# Shaping a minibinder against a DUF2922 protein

The starting design was an 82-residue minibinder with three helices, set against a DUF2922 domain-containing protein from Phascolarctobacterium. Its structures and all the binding effects here were model predictions, and experiments might show something different.

Target sequence: MEKVLQLVFKKADGKQKVLNVTDPRENVTAEEARTAMQSIVDSGVFNADGNALAEVVEARVRTTEVNVLK

Starting binder: SDNDPNTEWGLFVQAVEETVAFYLENDPGNPKGYRRMVRKLDRFLKLANKLIAAGIWRDPKRDRRKARRLKRMIEKAKKLPQ

Modelled complex:
């Protein structure tokens, strides 16, 4: 079972950007994730050419399980 | 991979590379353009260090190695002509 923490932002152009954090801590809370994401947005450093990460949308954990059919 | 822009570290690496490339393509040897590049690179490093302290990643010791890599990339860029 593989887990990826997905940080979903809205860009300045209205489109979404997903950043994948591999091997996340098992106990990451929504508050911890959103605080870190807001720091990324507030920093303004990812704003080249109007495609800045402008807004926090959500943080989610995506779990992938592969079951081999016998 | 650290070079995948859809990962947290790949985003930082790509941002550093794009910032340096912009300087080299548009402002090489121009003191104003150089200072703009350096300020942006320093902000990237500051943010990366802050995120390590926030503990999103699974292993803070592993992320310190990635932060050192980012710092080395930025230090190399600061050696470019201004």
């Amino acid at each position: 079972m593989e887990k990826v923490l997905q940080l979903v932002f809205k860009k300045a152009d209205g489109k979404q950007k997903v950043l994948n954090v591999t091997d996340p801590r098992e106990n990451v809370t929504a508050e911890e994730a959103r605080t870190a994401m807001q720091s990324i947005v507030d920093s303004g450093v990812f704003n080249a050419d109007g495609n800045a990460l402008a807004e926090v949308v959500e943080a989610r954990v995506r779990t992938t399980e592969v079951n081999v059919l016998k | 991979s650290d070079n995948d822009p859809n990962t947290e570290w790949g985003l930082f690496v790509q941002a550093v590379e794009e910032t340096v490339a912009f300087y080299l393509e548009n402002d090489p040897g121009n003191p104003k353009g150089y200072r703009r590049m350096v300020r942006k690179l320093d902000r990237f490093l500051k943010l990366a260090n802050k995120l390590i302290a926030a503990g999103i990643w699974r292993d803070p010791k592993r992320d310190r190695r990635k932060a050192r890599r980012l710092k080395r990339m930025i230090e190399k860029a600061k050696k470019l002509p201004q």

The binder's first helix rested on target F46, while binder N6 and E8 paired their backbones with target N20, in a strand. The second helix lay across target A36, S39, I40 and S43, all helical, and reached the loop holding V45 and F46. The binder loop that followed met target V21 and the loop from D23 to R25.

## The first two helices and the N-terminal loop

Round one tried L47G in the binder's second helix, where the leucine had nestled against target S39, I40, S43 and F46. Predicted affinity was about the same, so the starting design remained the current lead. Glycine kept no lasting contact with the target, and the contacts did not explain why that loss cost so little.

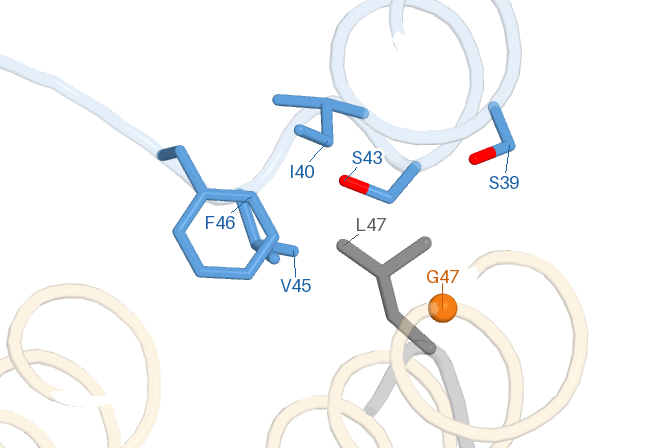
L47G beside target S39, I40, S43 and F46, with the old side chain gray, the new one orange and target residues blue. Throughout, dashed lines are the polar contacts of just the one model drawn; the discussion ignores those that don't recur across predictions.

Round two brought N6E+T7E to the binder's N-terminal loop. N6 had hydrogen-bonded to target K17 and N20, while T7 only brushed target L19 and N20. The pair was predicted to be harmless, with no gain, and was set aside. Both glutamates merely grazed the target, and binder R62 lost its salt bridge to target D23. A new hydrogen bond from binder E8 to target T22 may have partly compensated.

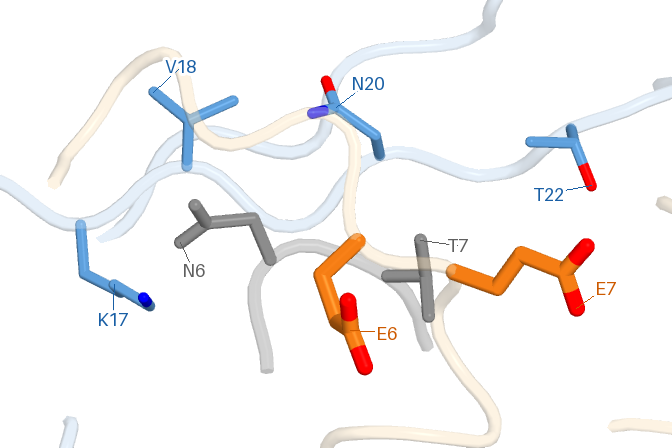
N6E+T7E beside target K17, V18, N20 and T22.

Round three tested N6E+R58D, again replacing the partner of target K17 and N20, along with a loop arginine lying against target D23 and P24. Predicted binding hardly moved, and neither change was kept. Both positions held their backbone pairing, although the bond to target K17 went and the aspartate sat near the like-charged target D23. The backbone probably did much of the work at these sites.

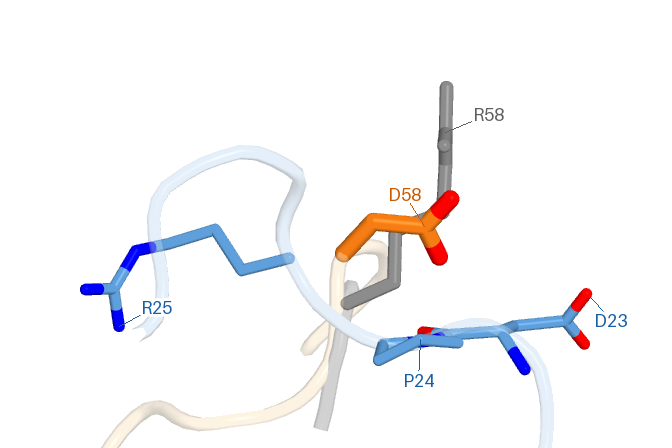
R58D beside target D23, P24 and R25.

Round four combined F12I+K40V. F12, in the first helix, had leaned on target F46, and K40, in the second, had skimmed target V45 and N47. Predicted affinity was similar, and the current lead stood. The isoleucine scarcely reached target F46, binder A15 lost that contact, and the valine found no stable partner. Binder A54 met target A36, perhaps offsetting the losses.

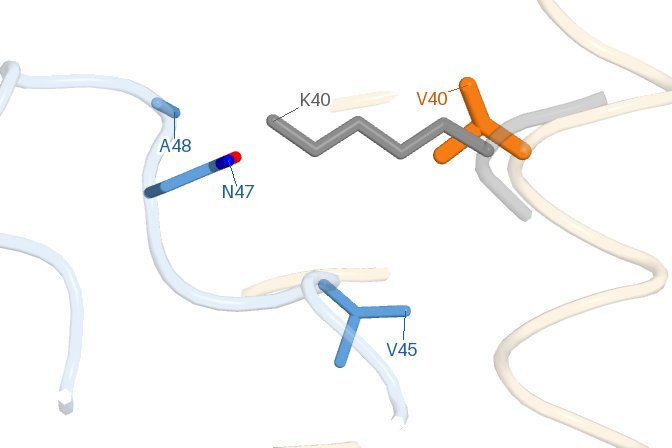
K40V beside target V45, N47 and A48.

Round five made L11A+F44I, again one change in each helix. L11 had touched target L19 and F46, and F44 had covered target V45 and F46. This variant was predicted to bind much more tightly and became the current lead. The alanine kept only target F46 and the isoleucine only V45, but binder W57 gained target L5 and L7, plus a backbone bond to target R25. Smaller side chains may have let the binder settle differently, though this round could not divide the credit.

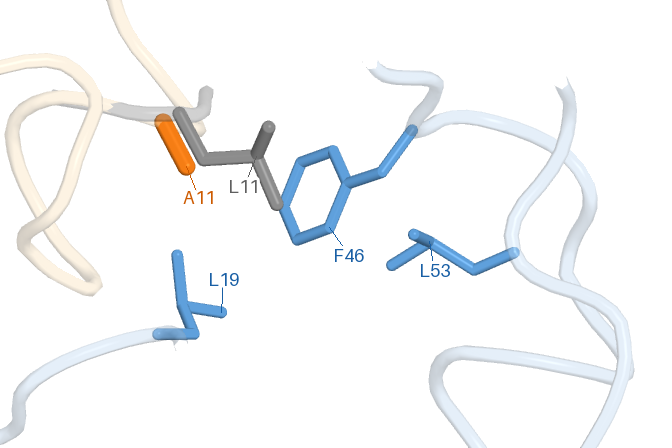
L11A beside target L19, F46 and L53.

Round six introduced P5Y+E8Y. P5 had lain at the fringe of target K17 and L19, while E8, in the first helix, touched target V21 and paired with N20. The variant was predicted to bind about as tightly as the current lead and was not adopted. Binder Y8 added target L7, while binder W57 lost its recently gained contacts, suggesting an even trade.

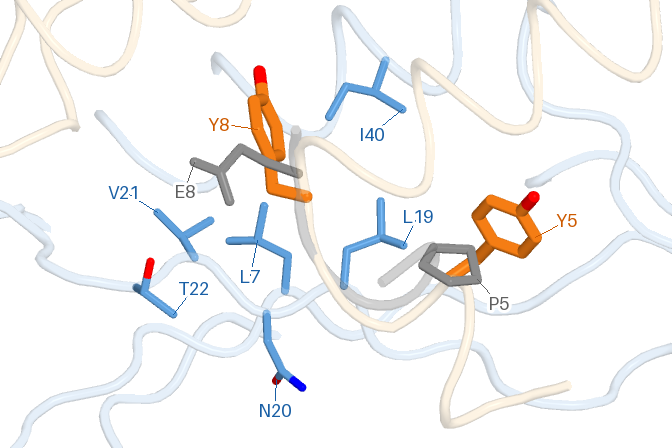
P5Y+E8Y with target L7, L19, N20, V21 and I40.

## Around target D23 and S43

Round seven tried R58K. In the current lead, this loop arginine hydrogen-bonded to target T22 and rested on D23. Predicted affinity was higher, and the change was carried forward. Lysine made both a backbone bond and a salt bridge with target D23, and binder K50 reached target S39. The shorter cationic side chain may have fitted this acidic spot more comfortably.

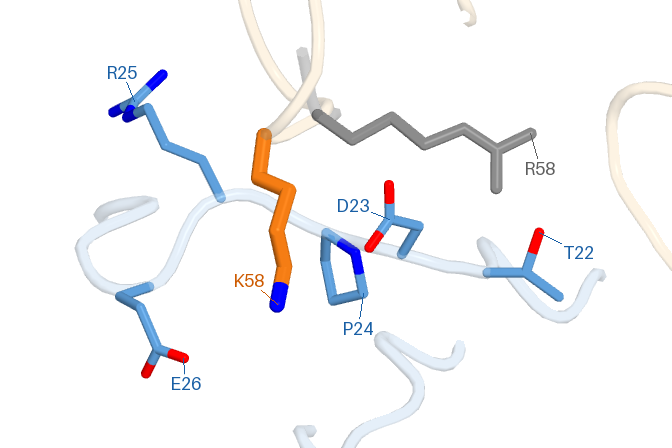
R58K beside target T22, D23, P24 and R25.

Round eight placed R43Y in the second helix, where the arginine now made only glancing contact with target S43 and V45. The variant was predicted to bind much more weakly and was dropped. Tyrosine pressed against both residues, while binder L47 lost target S43. A rigid ring may have disturbed its neighbor's fit, although the contacts hardly accounted for so large an effect.

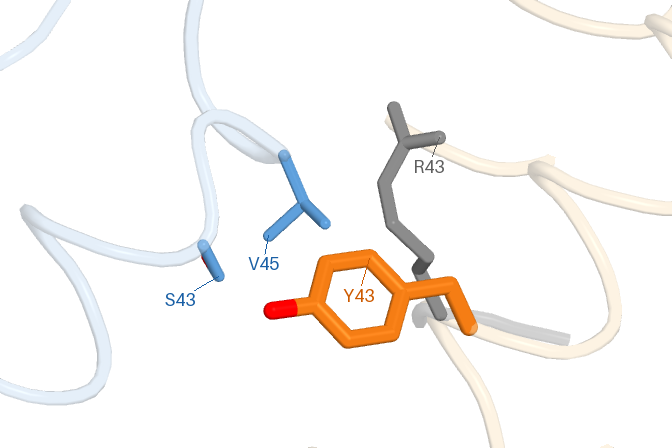
R43Y beside target S43 and V45.

Round nine returned, with L47S, to the leucine lying across target S39, I40, S43 and F46. The change was predicted to be very harmful, so leucine stayed. Serine hydrogen-bonded to target S43 and touched V45, but binder K50 lost target S39, and binder E8 and W57 lost bonds to target T22. Since glycine had been tolerated earlier, lost bulk alone was a poor explanation. Perhaps the current lead relied more on this leucine, or a hydroxyl was costly among nonpolar neighbors.

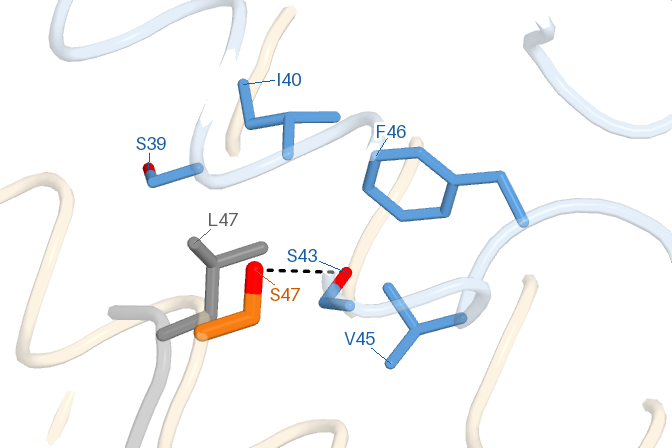
L47S beside target S39, I40, S43, V45 and F46.

## Around target V21 and R25

Round ten tested E8L. The glutamate had touched target V21 and hydrogen-bonded to the backbones of target N20 and T22. Predicted affinity was much higher, making this the current lead. Leucine preserved the backbone pairing with target N20 and bridged target V21, I40 and F46, while binder K40 engaged target V45 and N47. Replacing a charge with a nonpolar side chain in this hydrophobic patch probably outweighed the lost bond to target T22.

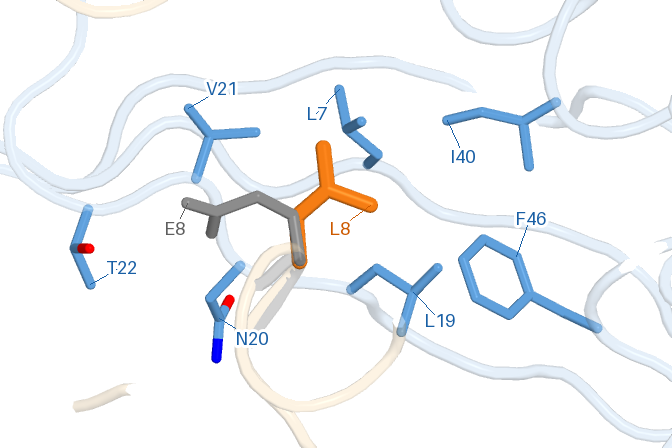
E8L beside target N20, V21, T22, I40 and F46.

Round eleven shortened a binder loop residue with I56V. Isoleucine had sat against target V21 and paired its backbone with target R25. The change was predicted to be harmless but no improvement, and was left behind. Valine retained the backbone bond while losing target V21, suggesting that this side-chain contact was dispensable.

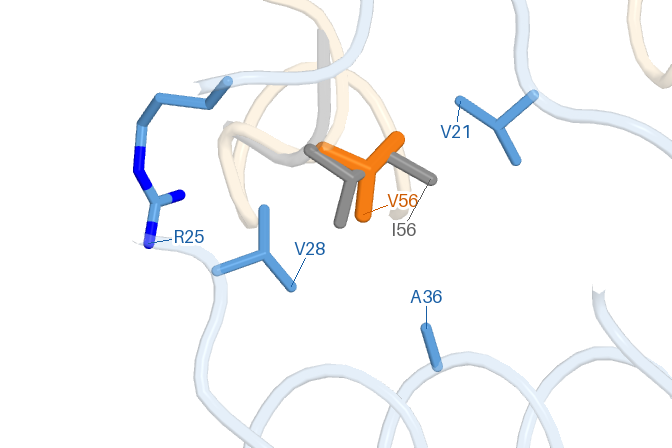
I56V beside target V21, R25, V28 and A36.

Next door, round twelve tried G55E, where the glycine's backbone had hydrogen-bonded to target R25. Predicted affinity stayed level, and glycine was retained. Glutamate made the same backbone bond and no salt bridge, so putting an acid near that arginine apparently added little.

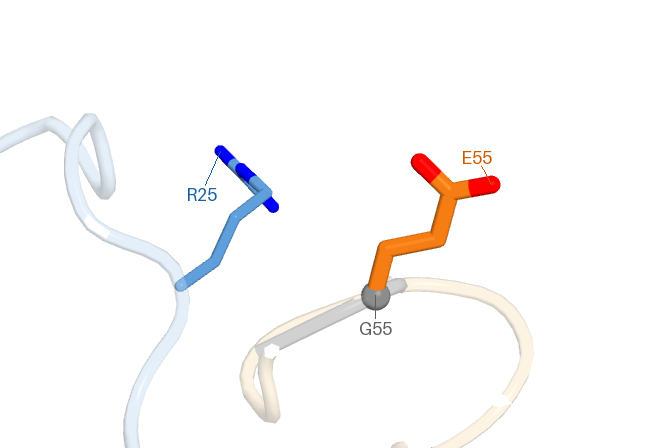
G55E beside target R25.

## Around target V45 and F46

Round thirteen restored the starting residue with A11L, at a site where alanine touched only target F46. The variant was predicted to bind more weakly, and alanine stayed. Leucine regained target L19, but binder K40 lost its hydrogen bond to target N47. By isolating position 11, this round supported the idea that a small residue there let the helices seat better, even with less contact of its own.

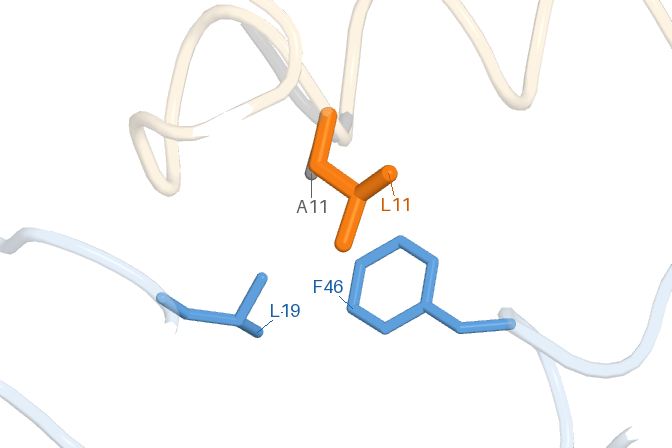
A11L beside target L19 and F46.

Round fourteen made I44V, trimming the second-helix residue that rested on target V45. Predicted binding was essentially unchanged, and the current lead kept isoleucine. Valine held the same contact, so either branched side chain seemed sufficient.

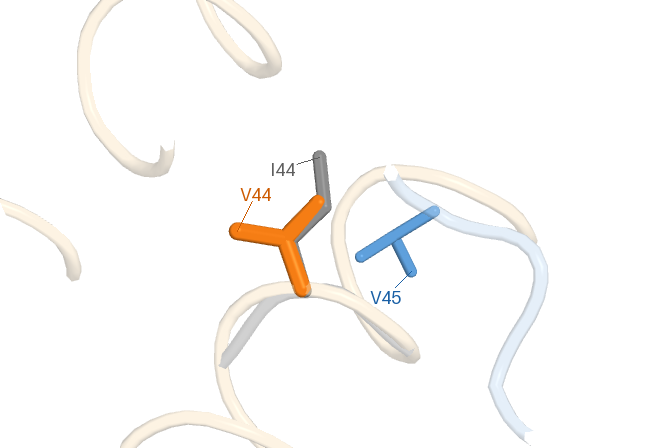
I44V beside target V45.

## The binder's loops

Round fifteen paired P5I+G55W. The proline had just grazed target L19, and the glycine had its backbone bond to target R25. Predicted affinity was lower, and the pair was discarded. Isoleucine stayed peripheral and tryptophan kept the bond, but binder L8 lost target I40 and binder K40 lost its bond to target N47. Added bulk may have shifted the binder, though neither change could be blamed alone.

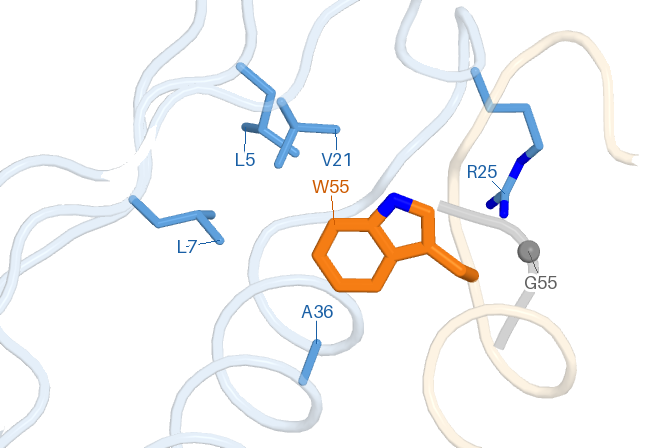
G55W with target L5, L7, V21, R25 and A36.

Round sixteen tested P5A+I56R, replacing the same proline near target L19 and the isoleucine that met target V21 and R25. Together they were predicted to be very harmful, and neither was kept. Arginine still made a backbone hydrogen bond to target R25 but lost V21, while binder L8 and K50 slipped off target I40 and S39, respectively. Valine had also given up target V21 without penalty, so a long, positive side chain near target R25 was a likelier culprit, though it was never tested alone.

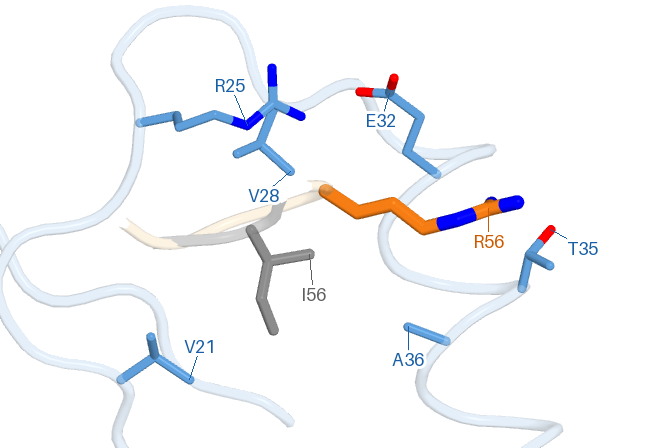
I56R with target V21, R25, V28, E32 and A36.

Round seventeen tried K58Y. By this point the lysine lay against target D23 and P24, with a backbone bond to D23. The variant was predicted to bind more weakly, so lysine remained. Tyrosine kept only the backbone bond, and binder L8 and I56 lost target I40 and V21, respectively. Since aspartate had been tolerated in an earlier pair, the ring's shape seemed a likelier cause than the missing positive charge.

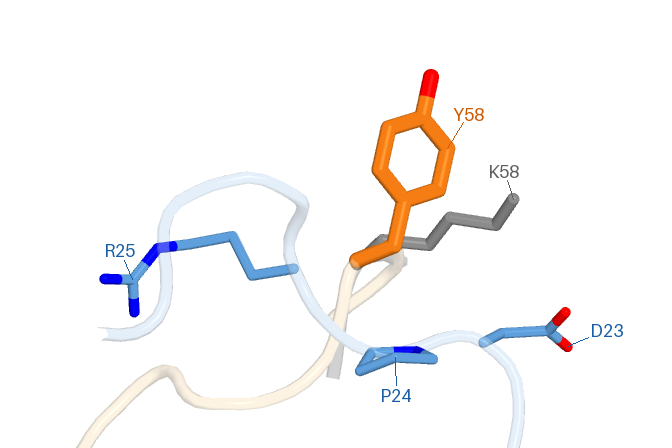
K58Y beside target D23, P24 and R25.

## Around target I40

Round eighteen put L51W in the second helix, where leucine sat against target A36 and I40. Predicted affinity was much lower, and the current lead stood. Tryptophan kept both contacts, reached target L7 and hydrogen-bonded to the backbone of target A36. However, binder L8 lost target I40, and binder K40 let go of target V45 and N47. The large ring may have made room for itself at the expense of the wider interface.

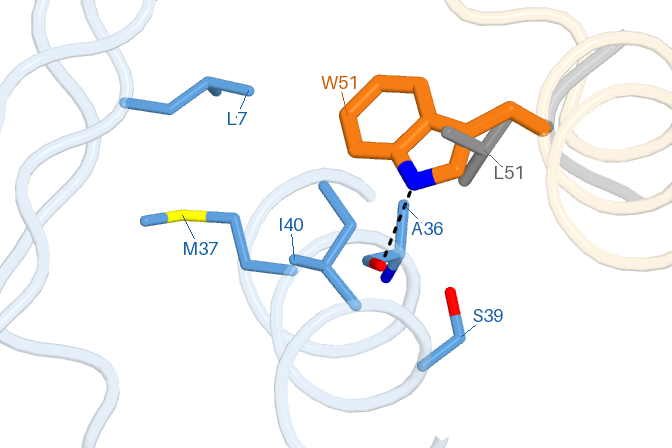
L51W beside target L7, A36, M37, S39 and I40.

Round nineteen tested L8F, at the leucine spanning target V21, I40 and F46. The variant was predicted to bind much more weakly and was not kept. Phenylalanine held target N20 and V21 and reached L7, but lost I40 and F46. Tyrosine had made the same contacts earlier, suggesting that aromatic rings could not sit where leucine did.

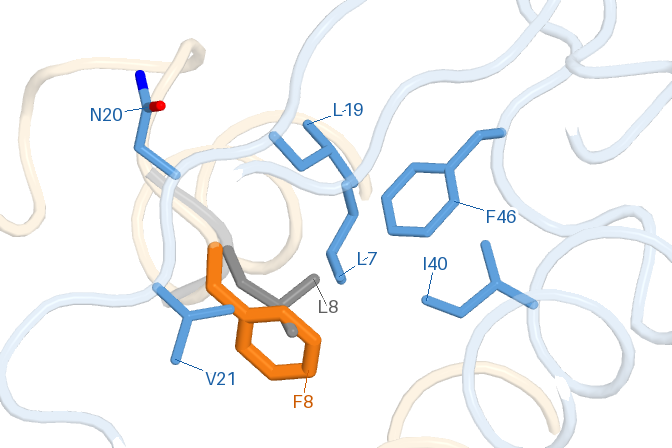
L8F beside target L7, N20, V21, I40 and F46.

## The whole interface

The best design overall came from round ten. It carried E8L+L11A+F44I+R58K and was predicted to bind much more tightly than the start, with a confidently modelled interface.

Final binder: SDNDPNTLWGAFVQAVEETVAFYLENDPGNPKGYRRMVRKLDRILKLANKLIAAGIWKDPKRDRRKARRLKRMIEKAKKLPQ

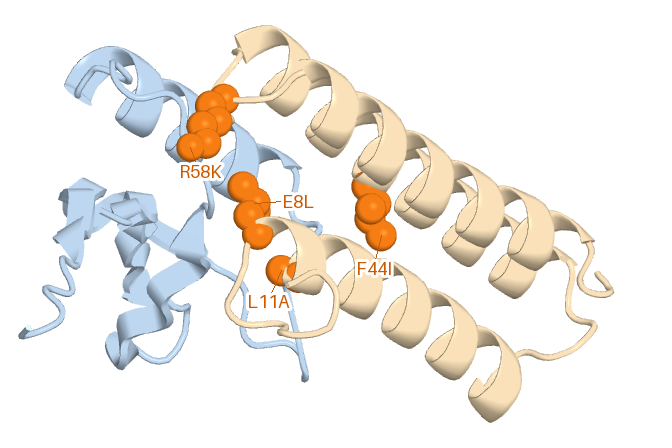
The final complex, with the target pale blue, the binder pale orange and side chains that differ from the start as orange spheres.

So what did this target want from a binder? The predictions favored moderately sized aliphatic side chains over the patch formed by target V21, A36, I40, V45 and F46. On the binder, that meant leucine at 8, 47 and 51, a small alanine at 11, and isoleucine or valine at 44. Around that core, they favored backbone hydrogen bonds from binder positions 6 and 8 to target N20, and from 55, 56 and 58 to target R25 and D23. Isoleucine or valine suited binder position 56, and lysine did best at 58.

The predictions argued against aromatic rings at binder positions 8, 43, 51 and 58, glutamate at 8, leucine at 11 and serine at 47. Tryptophan at 55 and arginine at 56 were also suspect, though each appeared only in a pair. Larger side chains sometimes gained local contacts while predicted affinity fell, so the favored residue was one that fitted its own site and left the rest of the interface well seated.